# Nanobody mutations against a DUF6438 domain-containing protein

The target was a DUF6438 domain-containing protein from a Flavobacteriales bacterium.

Target sequence: MKKFLPLMVVVALAAISCKSTKETATANSNSATENVVLAELQMLATINRTACYGQCPMYKATFFDNGEVEYIGRRFVENIGTYKALISSEEVLKIKEKVKEYDYFSLDTLYPTPIADFPSCITEVNLNGVYKKVIDRRSPPDNLKYFEKFLDSMLENRAWEKVSDNTNYYKKTQ

Starting nanobody, numbered sequentially along the chain: DVQLVESGGGLVQPGGSLRLSCAASESISRYDIMAWYRQGPGEQRELVAVIFDSDSTYYADSVKGRFTISRDNAKNMVYLLMSNLRPEDTAVYYCNRDFEPPWGQGTQVTVSS

All structures and binding effects here came from computational prediction rather than laboratory measurement.

## S27D

Predicted binding after S27D was worse than that of the starting design. The mutation put a negative charge in the binder's CDR1, but neither version could be placed reliably on the target, so no contact explained the drop. Ser27 stayed.

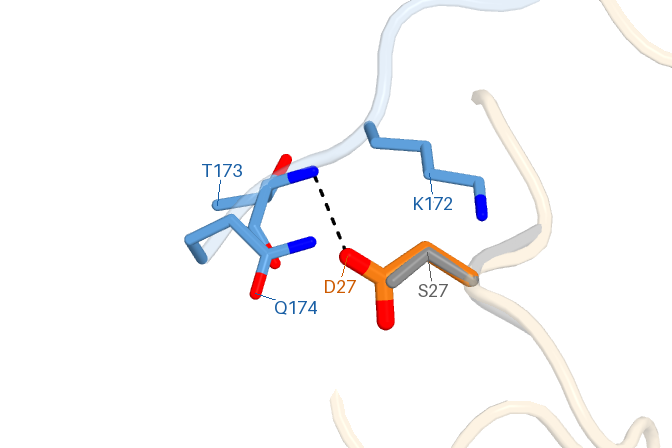
S27D near target Lys172, Thr173 and Gln174, with the old binder laid onto the new pose (old side chain gray, new one orange, target residues blue). Here and below, any dashes link polar atoms that lie close in one sampled model; the text counts only contacts that most of the models share.

## F52Y

F52Y stabilized the modelled complex. The binder now had a credible pose, with Tyr52 in CDR2 resting against target Leu110. An aromatic ring suits a leucine neighbor, but phenylalanine has one too, so the contact did not explain why the hydroxyl helped. This became the best design so far.

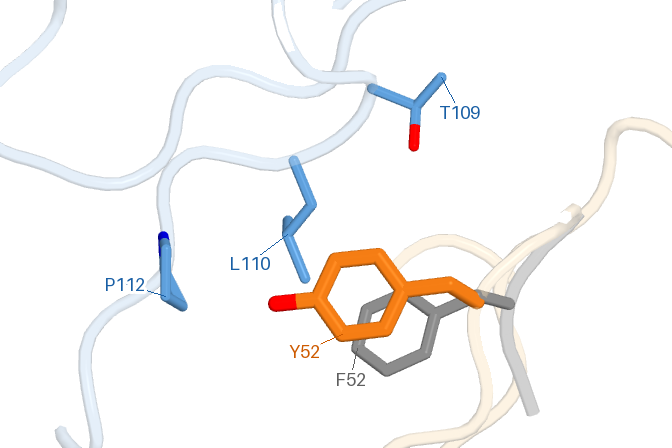
F52Y beside target Thr109, Leu110 and Pro112.

## I33A

The I33A variant was predicted to bind much more weakly. Ile33 in CDR1 had lain against target Thr109, Leu110 and Ile135, and with alanine the pose became uncertain. With Tyr52 present, the binder may have needed that hydrophobic bulk to sit properly. Ile33 stayed.

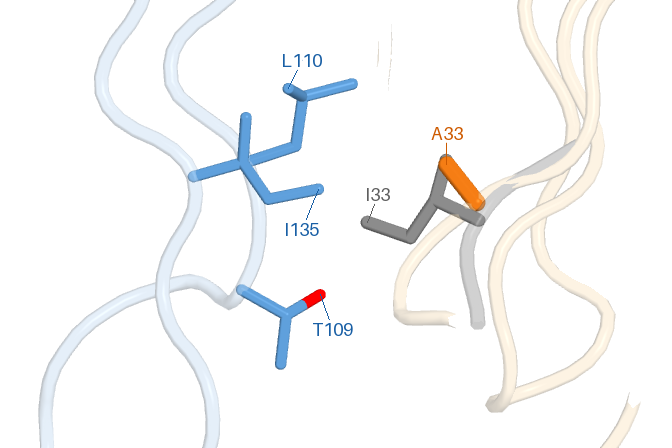
I33A laid onto the earlier pose, with target Thr109, Leu110 and Ile135.

## I33A and S54D

With I33A and S54D, expected affinity fell far below that of the best design so far. Ser54 in CDR2 had made no consistent target contact, and an aspartate there did not restore a reliable pose. Trimming Ile33 had already been enough to cause such a loss. Neither mutation was kept.

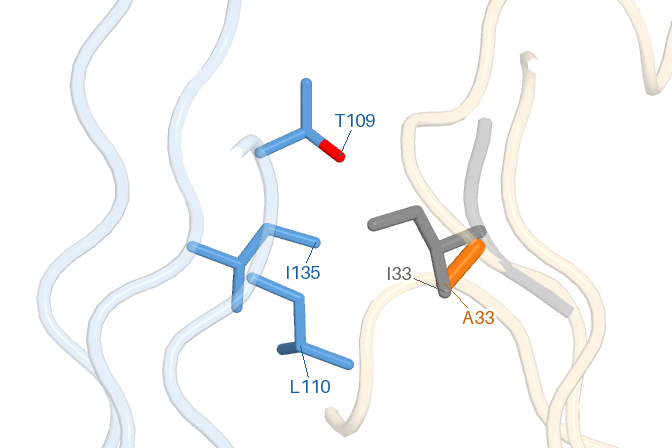
I33A from this pair, laid onto the earlier pose, with target Thr109, Leu110 and Ile135.

## I33V and D53P

When I33V and D53P were made, predicted affinity dropped sharply. Valine shortened the side chain facing target Thr109, Leu110 and Ile135. In CDR2, Asp53 had touched and hydrogen-bonded to Thr109, whereas proline has no polar side chain and restricts the backbone. Either change could have cost the binder its defined pose, and both were discarded.

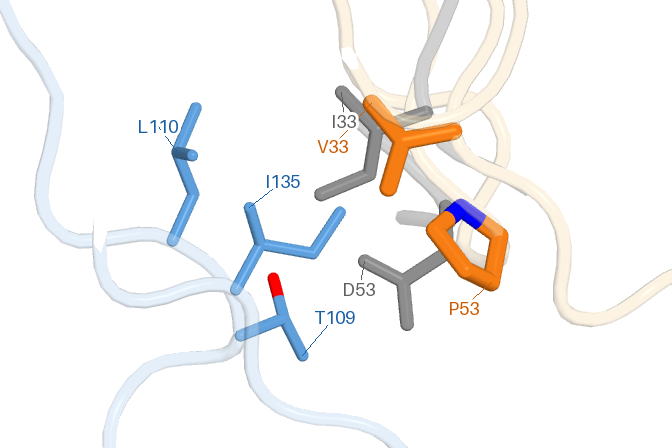
I33V and D53P with target Thr109, Leu110 and Ile135.

## Y31D and D98E

Modelled binding after Y31D and D98E was far worse than that of the best design so far. Tyr31 in CDR1 had leaned on target Tyr131, while Asp98 in CDR3 had formed a salt bridge with target Lys133 and touched Ile135. No dependable pose remained. Losing the ring may have hurt, as may moving the charge outward on a longer side chain. The pair was dropped.

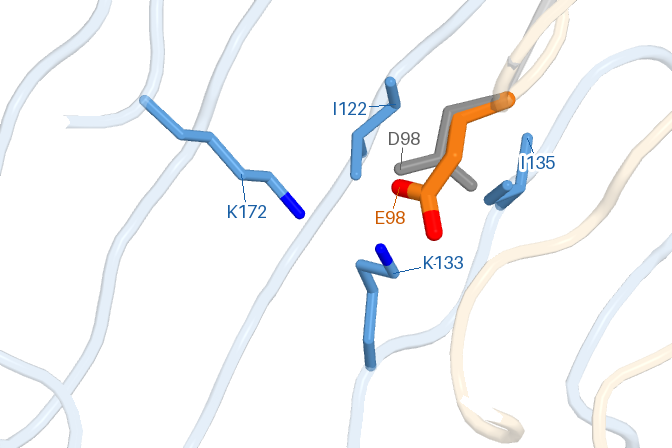
D98E laid onto the earlier pose, with target Ile122, Lys133, Ile135 and Lys172.

## I33A and Y52D

Together, I33A and Y52D greatly stabilized the predicted complex. Ala33 only grazed target Ile135, Asp52 took over the contact with Leu110, and the binder's framework Leu47 gained a contact with target Ala116.

Since I33A alone had done badly, Y52D made the difference in that background, although it was never tested by itself. Aspartate is no obvious partner for leucine, so perhaps the smaller pair of side chains let the binder settle closer. This became the best design so far.

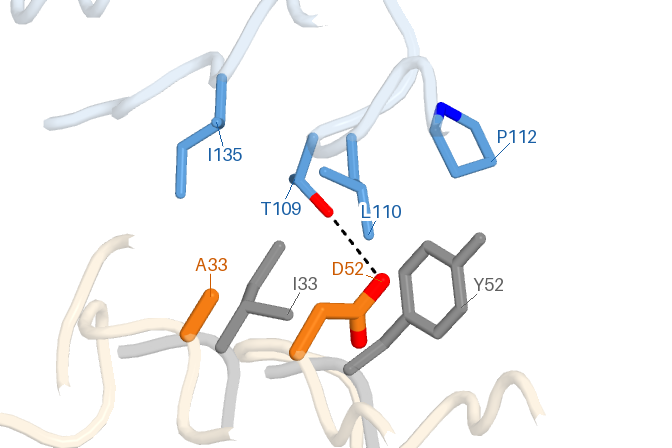
I33A and Y52D with target Thr109, Leu110, Pro112 and Ile135.

## Y31W and D98I

The variant with Y31W and D98I bound much more weakly in the prediction and had no reliable pose. Tryptophan enlarged the ring that had met target Tyr131, and isoleucine removed the charge paired with target Lys133. The lost salt bridge was a plausible cause, but crowding by tryptophan could not be excluded. Neither was retained.

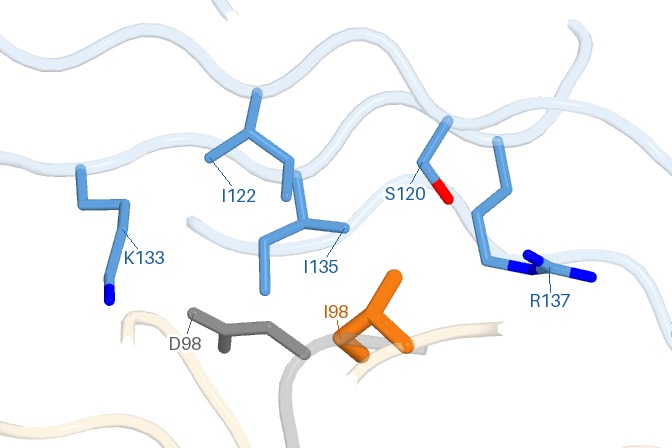
D98I with target Ser120, Ile122, Lys133, Ile135 and Arg137.

## Y31E and V50S

Relative to the best design so far, Y31E and V50S lowered computed affinity a great deal. Glutamate replaced the ring against target Tyr131, and serine replaced a CDR2 valine that had only brushed Leu110. The pose became uncertain, possibly because both mutations removed nonpolar surface. Both were set aside.

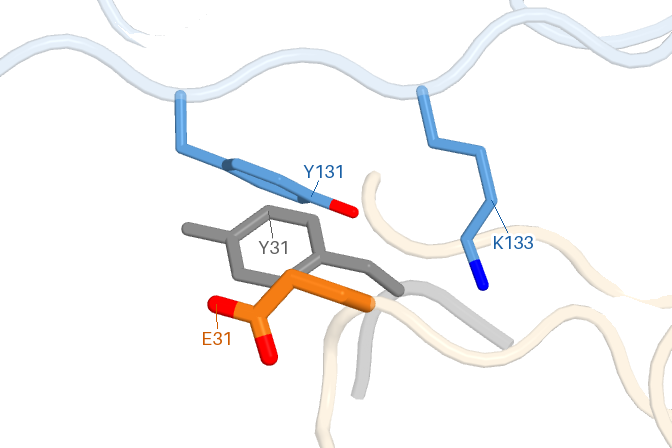
Y31E with target Tyr131 and Lys133.

## Y31S and E100M

With Y31S and E100M, predicted affinity slipped, though the binder kept a pose. Ser31 touched target Lys133 instead of Tyr131. In CDR3, Glu100 had hydrogen-bonded to target Asn48 and Tyr169 and touched Thr50. Methionine kept the Thr50 contact and reached Ile122 but lost the hydrogen bonds. The new contacts apparently did not make up for those lost, so Tyr31 and Glu100 stayed.

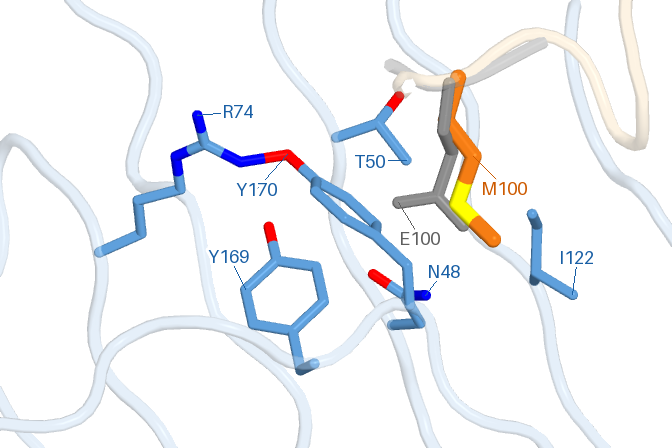
E100M with target Asn48, Thr50, Arg74, Ile122, Tyr169 and Tyr170.

## E26W and D52I

Predicted binding after E26W and D52I was far worse than that of the best design so far. Position 26 in CDR1 had no lasting target contact with either residue. Ile52 left target Leu110 for Thr109, Lys133 and Ile135, the pose shifted, and the binder's Asp53 stopped packing against Thr109. The isoleucine may have drawn CDR2 out of place, though its effect was not isolated. Neither mutation was kept.

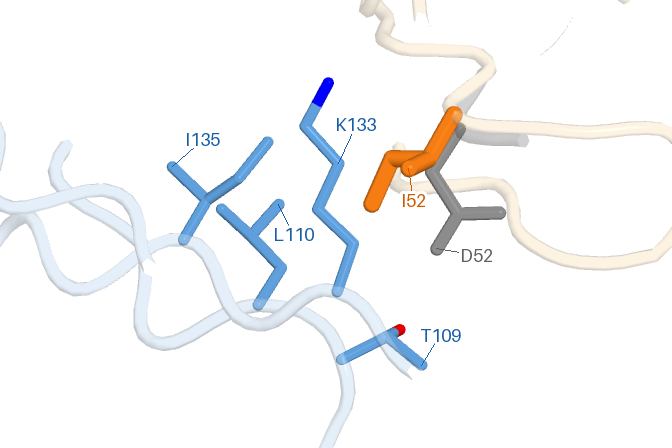
D52I with target Thr109, Leu110, Lys133 and Ile135, the old binder laid onto the new pose.

## D53G and F99L

D53G and F99L strongly destabilized the modelled complex, leaving no credible pose. Glycine removed the side chain from a residue that had hydrogen-bonded to target Thr109. Phe99 in CDR3 had lain against target Leu110, Ile135 and Arg137, and leucine may be a poor substitute for a flat ring among aliphatic and arginine side chains. Both mutations were dropped.

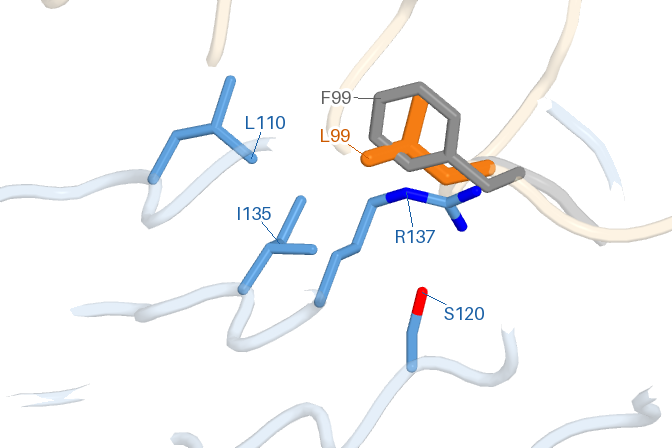
F99L with target Leu110, Ser120, Ile135 and Arg137.

## F99Q and E100K

The F99Q and E100K variant was predicted to bind far more weakly, and its placement was uncertain. Glutamine put a polar group against target Leu110 and Ile135. Lysine reversed the charge of the residue that had hydrogen-bonded to target Asn48 and Tyr169. Either could have been responsible, and neither was carried forward.

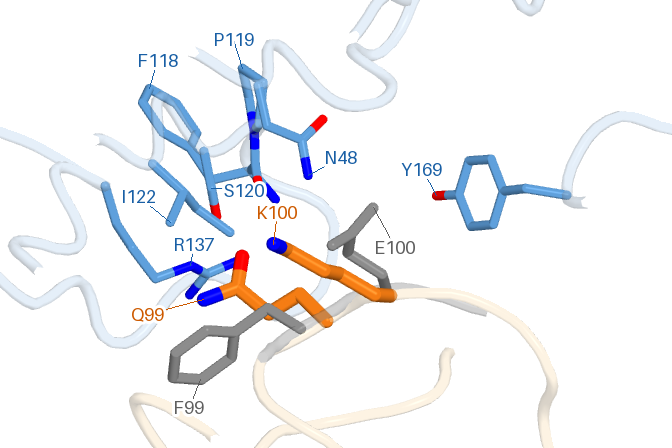
F99Q and E100K laid onto the earlier pose, with target Asn48, Ser120, Ile122, Arg137 and Tyr169 among the residues shown.

## D53S and D55G

D53S and D55G raised expected affinity far above that of the best design so far. Ser53 preserved the hydrogen bond to target Thr109, position 55 still made no steady contact, and the binder's Tyr31 gained a contact with target Lys133. Shedding negative charge near Asp52, or loosening CDR2 with glycine, may have improved the fit, but neither mutation could be credited alone. Both were kept.

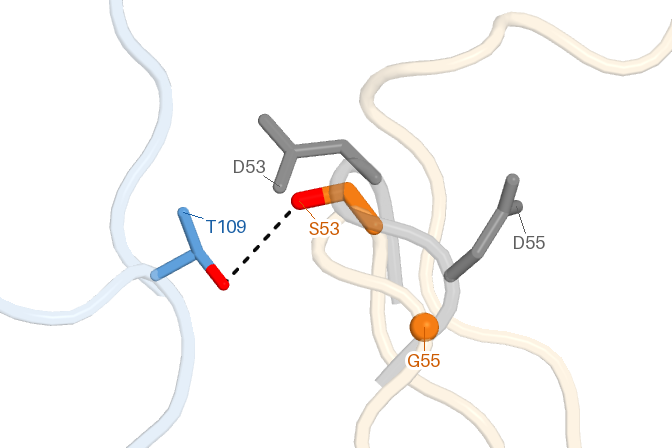
D53S and D55G with target Thr109.

## S53N and F99V

When S53N and F99V were made, predicted affinity fell steeply and the pose became unreliable. Asparagine can hydrogen-bond but may not have matched serine's geometry at target Thr109. Valine was probably too short to span target Leu110, Ile135 and Arg137 as Phe99 had. The effects could not be separated, and the pair was discarded.

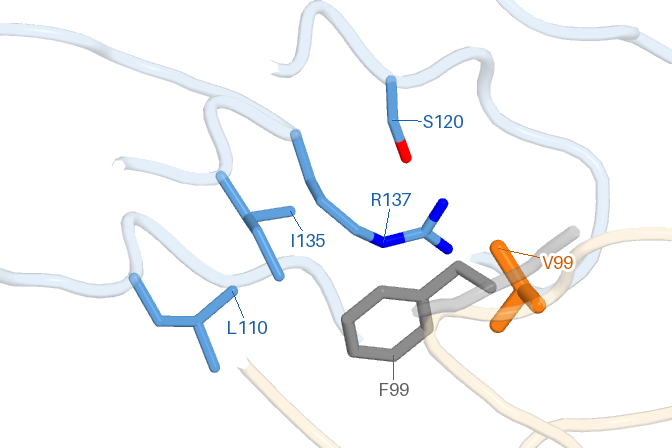
F99V laid onto the earlier pose, with target Leu110, Ser120, Ile135 and Arg137.

## The final design

The best design overall carried I33A, F52D (by way of tyrosine), D53S and D55G. It had a confidently modelled interface and far better predicted binding than the start.

Final sequence: DVQLVESGGGLVQPGGSLRLSCAASESISRYDAMAWYRQGPGEQRELVAVIDSSGSTYYADSVKGRFTISRDNAKNMVYLLMSNLRPEDTAVYYCNRDFEPPWGQGTQVTVSS

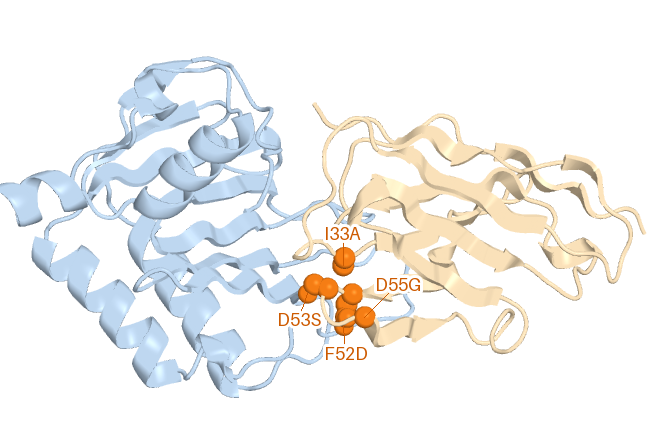
The final complex, with the target pale blue, the binder pale orange and side chains that differ from the start as orange spheres.

## What this target wants from a binder

The predictions favored an aromatic Phe99 against target Leu110, Ile135 and Arg137, and acidic Asp32 and Asp98 paired with target Lys133. Binder Tyr31 supplied a ring against Tyr131 and Lys133, while Glu100 hydrogen-bonded to Asn48 and packed against Thr50, Ile122 and Tyr170.

Near the target loop carrying Thr109 and Leu110, the predictions preferred small residues: Ala33 together with Asp52, and a hydrogen-bonding Ser53 together with Gly55. Binder Tyr58 covered target Leu110 and Pro112, Leu47 met Pro114 and Ala116, Tyr37 also met Ala116, and Asp1 hydrogen-bonded to Asn168. These supporting positions, like Asp32, were never varied.

The predictions argued against shrinking Ile33 while Tyr52 remained, and against replacing Tyr31, Asp98, Phe99 or Glu100. They also disfavored isoleucine at 52 and proline, glycine or asparagine at 53. Apart from I33A, those replacements were only tested in pairs, so each individual warning is tentative.